# Nanobody design against a Tumebacillus STAS domain protein

The target is a STAS domain-containing protein from the bacterium Tumebacillus, and the sequence used may cover just one domain of it.

Target sequence: MLQYRLDVDTNRIYGERAEEILSSQHTHSLERLLPLTKPGFTVLIDLSKLNPEHLTLLTDNHPILLDYGVKRCAYLSSDYGTLGVLMKELRKRVAPPVERGYFTRRHDALRFLIEEKVEYAQ

The binder is a 125-residue nanobody (VHH), numbered sequentially along its chain rather than by an antibody scheme.

Starting design: DVQLVESGGGLVNPGGSLRLSCAASGRTLSILTVGWFRQAPGKEREFVVAILGDGRTYDAVSLEGRFTISRDNAKNTVYLQINSLRPEDTAVYYCASVSELLAGGLLTPGNFEYWGQGTLVTVSS

Structure prediction before any mutation:
């Protein structure tokens, strides 16, 4: 089960696995949070505690993110296998303009989300 | 679509240096990771070095830092500097790109979208 929260100051949605029953009782659906974002919002998904069966949920949510004007998505896991599976599934379903990055360190993921431009992407 | 063209290969003596170029054209705004790979005769294509759009670089530890990547955004060109060349560096060197930022362990041939035709580097004895 994936839990979402919005940080309005940074205009960023965070997603991670809910580990407790109380967390599932306070689940924020992406549909409830997205109207509170501004265009150009960013997303950080922590995959470290997700299993492969939950990756379909992530790929199914991409169209609604595009509708609300997402700019960048960062996917974080210490497991390269999980990142590789997600990357290949997202490539089947999502085309530009969303910039995506895959990271093993949270600091690198956050840096990607806050940078105004990536050198090759301008 | 991205087009990649390598240049700069040739015959060089052991201990020498060589700089390879990878010129990109087409939809270069979709390039977020550029990597160099090489394929020696009878071997599989292997990772050499990569540069990401956020400035991070990754290199193969076995190459002992002899390979340095840099870029010139004004020319849409990435460079591979090879120093202290050895006979085992003889290979076809390929430039590759992909539209995502890849963490180091994801820098494998199967994860790259666009490839150049390669440039041959031969280190004589």
């Amino acid at each position: 089960m994936l839990q979402y929260r919005l940080d309005v100051d940074t205009n960023r949605i965070y997603g991670e696995r809910a580990e407790e029953i109380l967390s599932s009782q306070h689940t924020h659906s992406l549909e409830r949070l997205l109207p509170l974002t501004k265009p150009g919002f960013t997303v950080l998904i922590d995959l470290s505690k997700l299993n492969p069966e939950h990756l379909t949920l992530l790929t199914d949510n991409h169209p609604i993110l595009l509708d609300y004007g997402v700019k960048r998505c960062a996917y974080l896991s210490s497991d390269y296998g999980t990142l590789g599976v997600l990357m290949k599934e997202l490539r089947k379903r999502v085309a530009p303009p969303v910039e995506r990055g895959y990271f093993t360190r949270r600091h690198d993921a956050l840096r990607f989300l806050i940078e105004e431009k990536v050198e090759y992407a301008q | 679509d991205v087009q990649l063209v390598e240049s700069g290969g040739g015959l060089v003596n052991p201990g020498g240096s060589l700089r390879l170029s990878c010129a990109a054209s087409g939809r270069t705004l979709s390039i977020l990771t550029v990597g160099w790979f090489r394929q020696a005769p009878g071997k599989e294509r292997e990772f050499v070095v990569a540069i990401l759009g956020d400035g991070r670089t990754y290199d193969a530890v076995s190459l002992e830092g002899r390979f340095t990547i840099s870029r010139d955004n004004a020319k849409n060109t990435v460079y591979l500097q090879i120093n202290s060349l050895r006979p085992e560096d003889t290979a076809v060197y390929y430039c590759a790109s992909v539209s995502e930022l890849l963490a180091g362990g994801l820098l494998t041939p199967g994860n790259f979208e666009y490839w150049g035709q390669g440039t041959l580097v031969t280190v004589s004895s």

The site centers on the target's strand from Arg100 to Phe103. Nearby helices contribute Tyr80, Leu83, Met87, Arg91, Asp108 and Phe112, and a loop near the C-terminus includes Glu115 and Glu119. The starting nanobody lays CDR3 along the strand, where its Leu101 and Ala103 make backbone hydrogen bonds, while CDR2 and framework residues reach the target's Asp108 and Glu119.

All structures and binding outcomes described here come from a model's predictions, not from experiments. Each candidate is built from the incumbent, the best design so far, and compared with it.

## L101I/G104L/G105R

This set of CDR3 replacements scores far below the incumbent and is dropped. Binder Ile101 keeps the leucine's backbone hydrogen bonds to target Arg100 and Tyr102 and its packing on Phe103 and Phe112. Binder Leu104 finds no steady partner, and Arg105 rests on target Tyr80 where the glycine made a backbone hydrogen bond.

Elsewhere, binder Glu113 gains contact with target Arg91, but binder Glu100 and Leu106 lose interactions with target Tyr102, and binder Arg56 leaves target Phe103. Removing adjacent glycines may strain the loop, though no single replacement can be blamed.

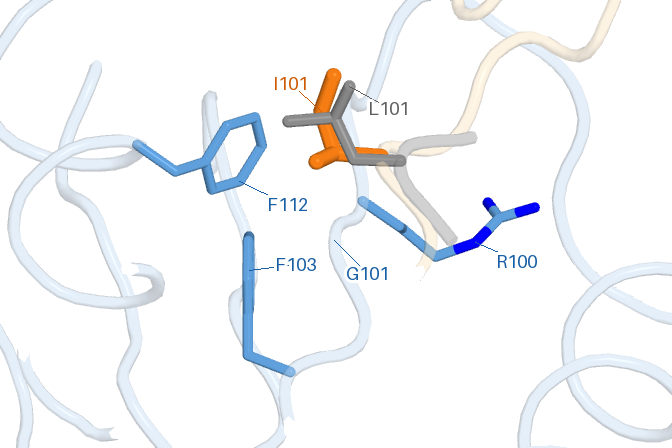
L101I beside target Arg100, Gly101, Phe103 and Phe112, with the old side chain gray, the new one orange and the target's residues blue. In every panel, a dashed line is a polar contact in that particular model; the description keeps to bonds found in a majority of the models.

## R27Y/L32F/G105M

The candidate falls far below the incumbent, and the model cannot place it on the target with confidence. In the starting design, Arg27 of CDR1 only grazes target Pro96, Leu32 brushes target Glu99, Arg100 and Val118, and Gly105 hydrogen-bonds to target Tyr80. All the new side chains are bulky and largely hydrophobic, but without a reliable complex their effects cannot be traced.

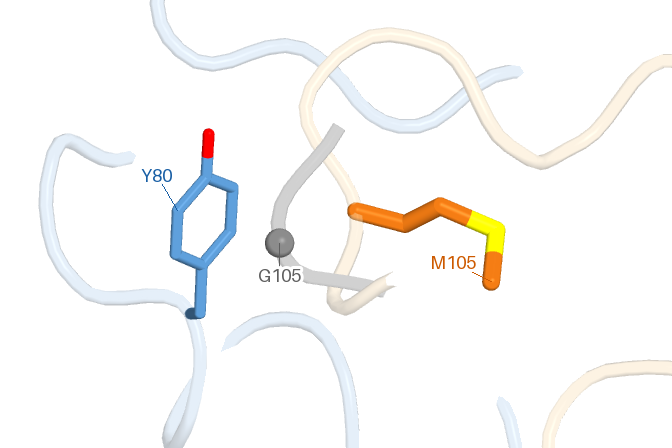
G105M near target Tyr80, with the candidate laid onto the incumbent's pose.

## G105P

Proline at this CDR3 position scores below the incumbent. Its ring packs on target Tyr80, but the glycine's backbone hydrogen bond to that residue disappears, as does the contact of binder Arg56 with target Phe103. Proline often sits well against an aromatic ring, but it also restricts the backbone and has no amide hydrogen to donate. In this background the trade appears unfavorable.

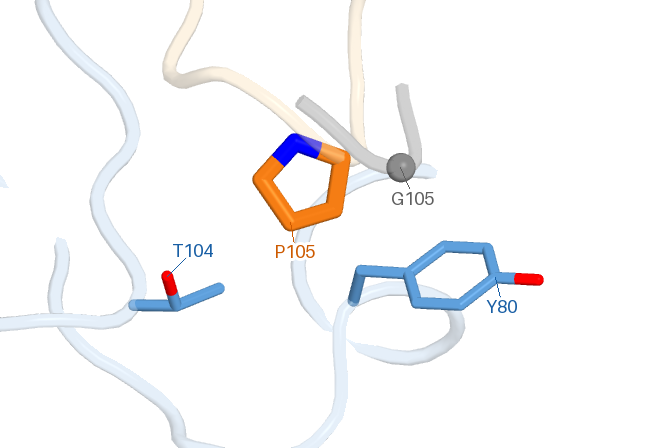
G105P with target Tyr80 and Thr104.

## T108R

With this CDR3 replacement the design scores far below the incumbent. Neither threonine nor arginine touches the target steadily. Binder Glu113 picks up target Arg91 and binder Arg56 loses target Phe103, shifts that hardly explain so large a drop.

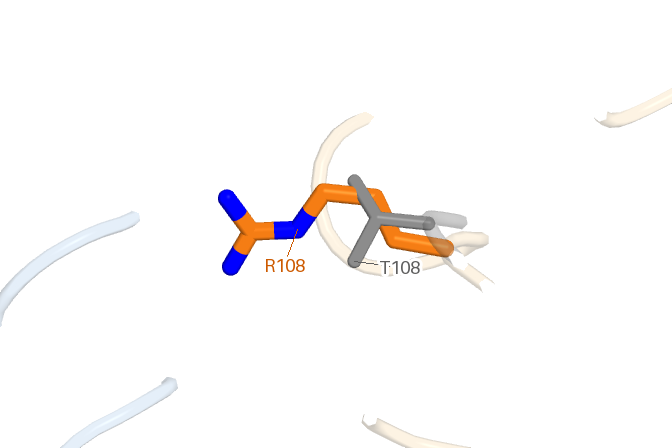
T108R, with no target residue close enough to be drawn.

## L32D

Aspartate at this CDR1 position scores far below the incumbent, leaving no dependable docked structure. The leucine lies lightly against target Glu99, Arg100 and Val118. A carboxylate might be unwelcome so near Glu99 and the nonpolar Val118 in this arrangement, but that is only an inference. The starting design remains the incumbent.

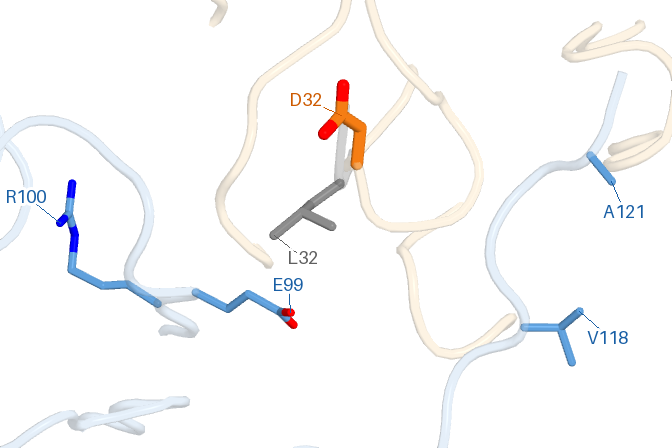
L32D with target Glu99, Arg100, Val118 and Ala121.

## L101R/T108R

Together these CDR3 replacements score above the incumbent, and both are carried forward. Binder Arg101 preserves the backbone hydrogen bonds to target Arg100 and Tyr102, still packs on Phe103 and Phe112, and adds a salt bridge to Glu115. Arginine suits such a spot: its hydrocarbon stem can cover aromatic rings while its charged tip reaches an acid beyond them.

Binder Arg108 still has no steady contact. Since T108R alone scores far below the same parent, the recovery belongs to L101R. It comes despite binder Asp54 now lying near the like-charged target Glu115, binder Arg56 losing packing on target Phe103 and Asp108, and binder Glu100 losing its hydrogen bond to target Tyr102.

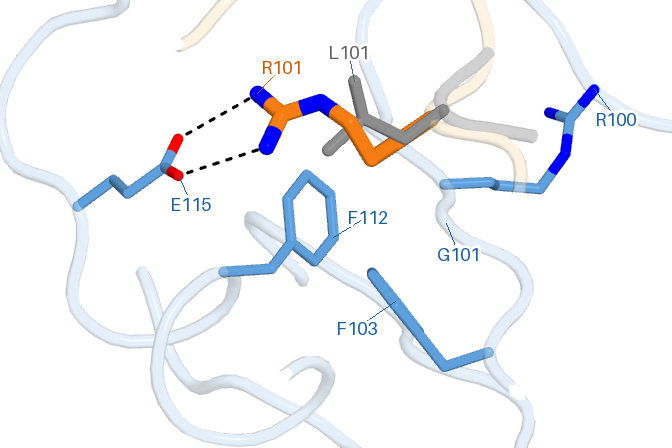
L101R among target Arg100, Gly101, Phe103, Phe112 and Glu115.

## R101K/G105R/L106N

This combination scores far below the incumbent, and its placement on the target is uncertain. Lysine keeps the charge at binder position 101 but lacks arginine's flat guanidinium group. Arginine replaces the flexible glycine beside target Tyr80, and polar asparagine replaces a leucine that packs on target Tyr80 and Leu83. Any of these could contribute.

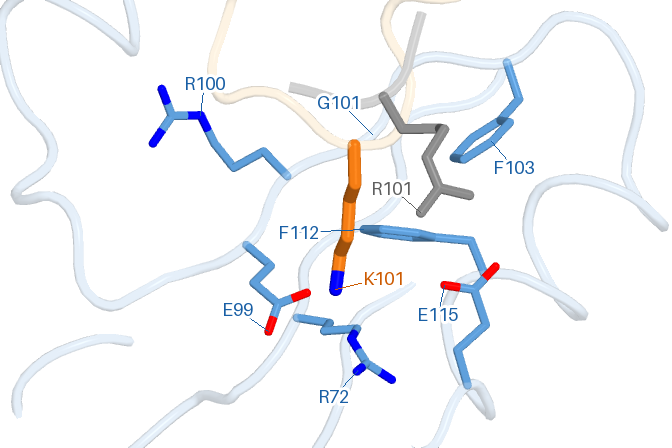
R101K laid onto the incumbent's pose, near target Arg100, Phe103, Phe112 and Glu115.

## S30I

This CDR1 replacement scores level with the incumbent and is not kept. The serine's hydrogen bond to target Glu119 gives way to isoleucine packing on target Val118. The polar and nonpolar contacts seem to be worth about the same here.

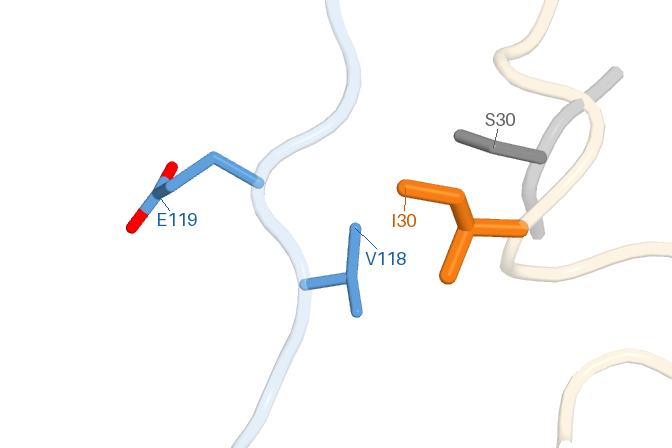
S30I beside target Val118 and Glu119.

## L106M

Methionine scores above the incumbent and takes its place. In the incumbent, Leu106 of CDR3 packs on target Tyr80 and Leu83; the methionine keeps these and also reaches target Met87 and Tyr102. Its longer, unbranched side chain probably fits the hydrophobic patch between helix and strand more fully.

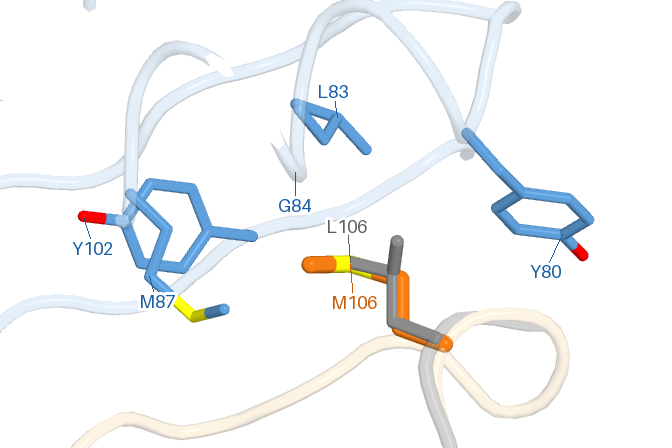
L106M with target Tyr80, Leu83, Gly84, Met87 and Tyr102.

## T28W

The candidate scores about even with the incumbent, so threonine stays. This CDR1 position goes from grazing target Glu119 to grazing target Tyr120. A large ring seems to offer little where it has so little surface to pack against.

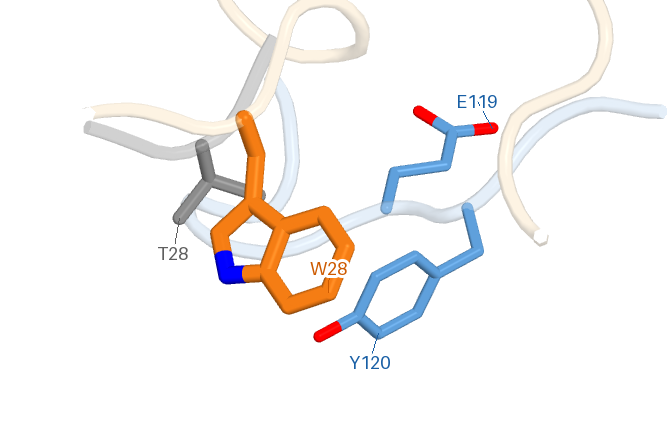
T28W near target Glu119 and Tyr120.

## L29S/L32D/G105P

These replacements score above the incumbent, and all are carried forward. In CDR1, Leu29 has no steady target contact and its serine successor only brushes target Lys117, while position 32 makes no steady contact as either leucine or aspartate. In CDR3, Pro105 packs on target Tyr80, which the glycine now barely reaches. Framework Arg71 gains packing on target Tyr120, and binder Ala103 loses it on target Tyr80.

L32D and G105P each score below the starting design when made alone, so context matters. In this parent, Leu32 has already left the target and Gly105 has already lost its hydrogen bond, so both replacements may have less to disrupt. Which change brings the gain is unresolved.

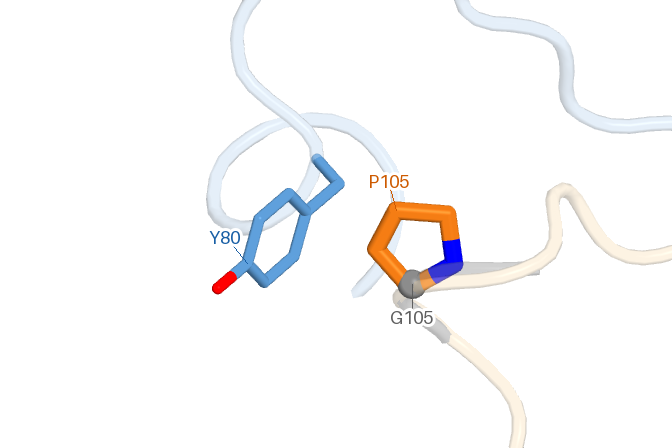
G105P beside target Tyr80.

## N111F

Phenylalanine at this CDR3 position scores neither above nor below the incumbent and is set aside. Like the asparagine, it packs on target Met87 and makes a backbone hydrogen bond to target Arg91, and it also reaches target Gly84. Binder Arg108 meanwhile gains packing and a hydrogen bond with target Tyr80. The added contacts bring no clear gain in predicted binding.

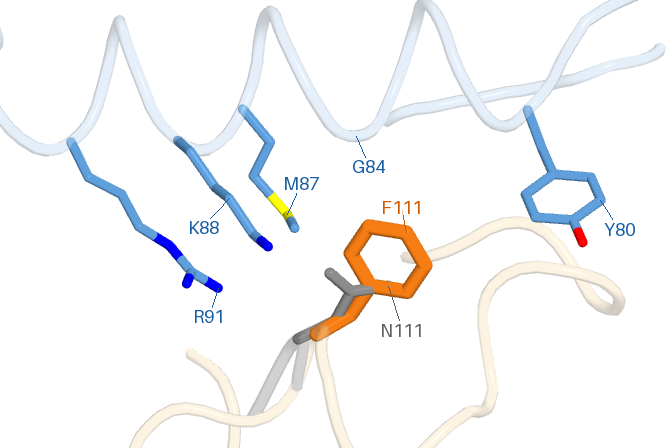
N111F with target Tyr80, Gly84, Met87, Lys88 and Arg91.

## E100A

Alanine scores below the incumbent. Glu100 of CDR3 forms salt bridges with target Arg91 and Arg100 and packs on target Met87, Arg100 and Tyr102; alanine retains only the Tyr102 contact. Binder Arg71 also leaves target Tyr120, while binder Arg108 gains target Tyr80. Losing the acid between the target's arginines is the likeliest cause, and the glutamate stays.

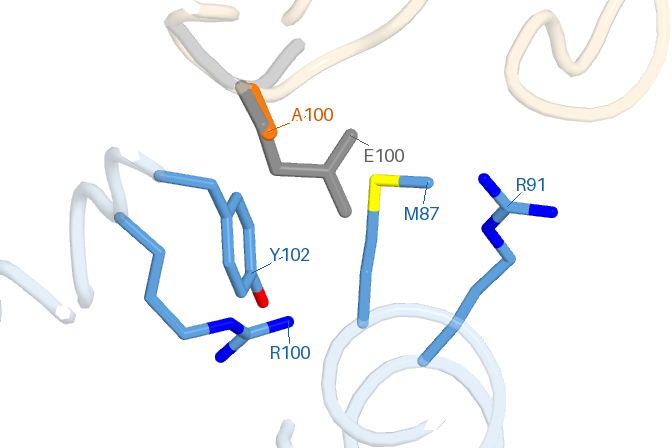
E100A among target Met87, Arg91, Arg100 and Tyr102.

## G110D

This CDR3 replacement scores on a par with the incumbent and is not adopted. Where the glycine merely skims target Lys88, aspartate forms a salt bridge, and binder Asn111 gains a hydrogen bond to the same lysine. A charge pair at the rim may earn little because water competes for both partners.

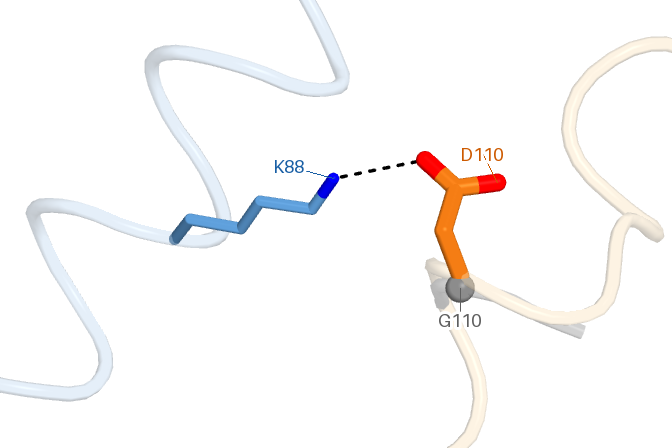
G110D beside target Lys88.

## R27S/S29T/S99T

The result is a near tie, and the incumbent stands. Binder position 27 has no steady contact before or after. Binder Thr29 brushes target Gln122 as well as Lys117, and in CDR3, Thr99 gives up the serine's faint contact with target Arg100. These positions appear to carry little of the interface.

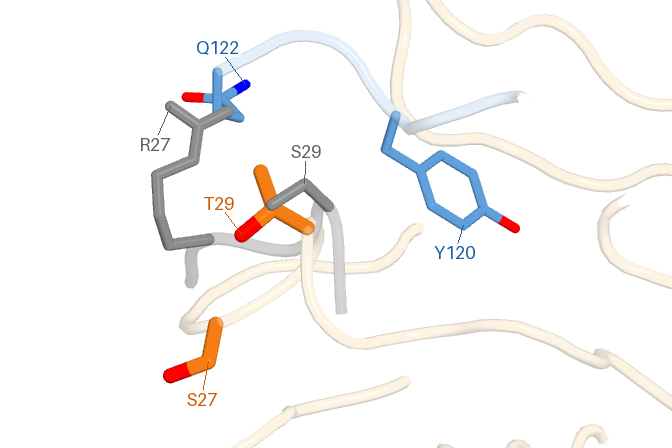
S29T and R27S, with target Tyr120 and Gln122.

## R56K/R101K/P105L

The candidate scores far below the incumbent, with no trustworthy binding arrangement. The replacements alter the CDR2 arginine that pairs with target Asp108, the CDR3 arginine that spans target Phe103, Phe112 and Glu115, and the proline on target Tyr80. Both candidates containing R101K lose a reliable pose, which suggests that charge alone may not suffice there, but each also carries other replacements.

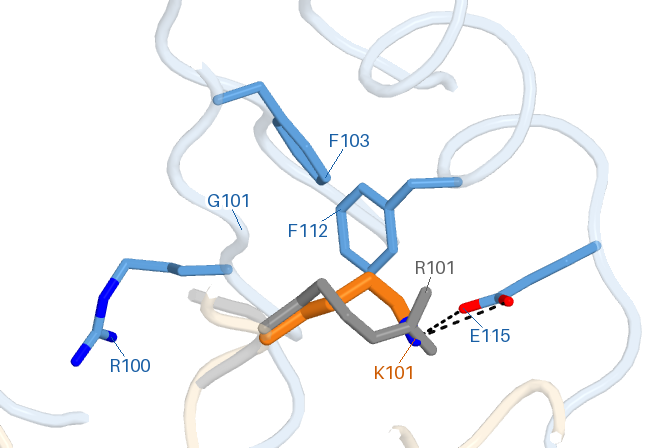
R101K with target Arg100, Gly101, Phe103, Phe112 and Glu115.

## The resulting design

The best design carries L29S/L32D/L101R/G105P/L106M/T108R. It scores far above the starting nanobody, and its interface is predicted with confidence.

Final sequence: DVQLVESGGGLVNPGGSLRLSCAASGRTSSIDTVGWFRQAPGKEREFVVAILGDGRTYDAVSLEGRFTISRDNAKNTVYLQINSLRPEDTAVYYCASVSERLAGPMLRPGNFEYWGQGTLVTVSS

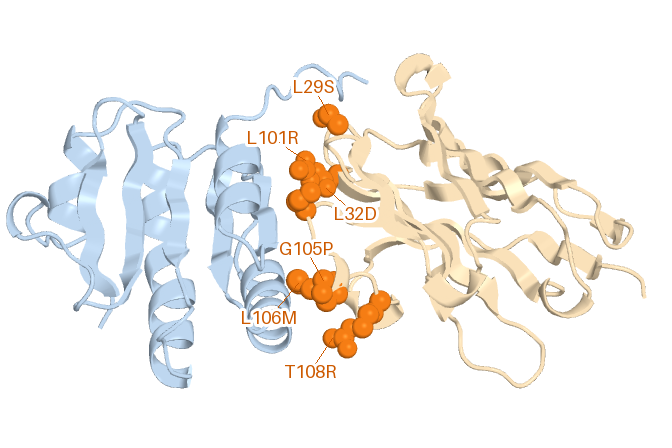
The whole final complex, with the target pale blue, the binder pale orange and the side chains that differ from the start as orange spheres.

## What this target wants from a binder

The predictions favor a CDR3 that runs along the target strand, with binder positions 101 and 103 making backbone hydrogen bonds. Binder position 101 does best with arginine, covering target Phe103 and Phe112 and reaching Glu115. Position 100 favors an acid between target Arg91 and Arg100, and position 106 a flexible hydrophobic side chain such as methionine against target Leu83, Met87 and Tyr102. Binder Arg56 and Glu113 add salt bridges to target Asp108 and Arg91 respectively, though neither is tested alone.

Proline at binder position 105 is accepted against target Tyr80 in the later background, whereas every candidate with arginine, methionine or leucine there scores far lower, always alongside other replacements. The predictions also argue against trimming binder Glu100 to alanine and, less certainly, against lysine at 101. Extra bulk or charge at binder positions 28, 30, 110 and 111 brings no clear predicted gain, and L32D, G105P and T108R should not be assumed to help outside the combinations in which they are kept.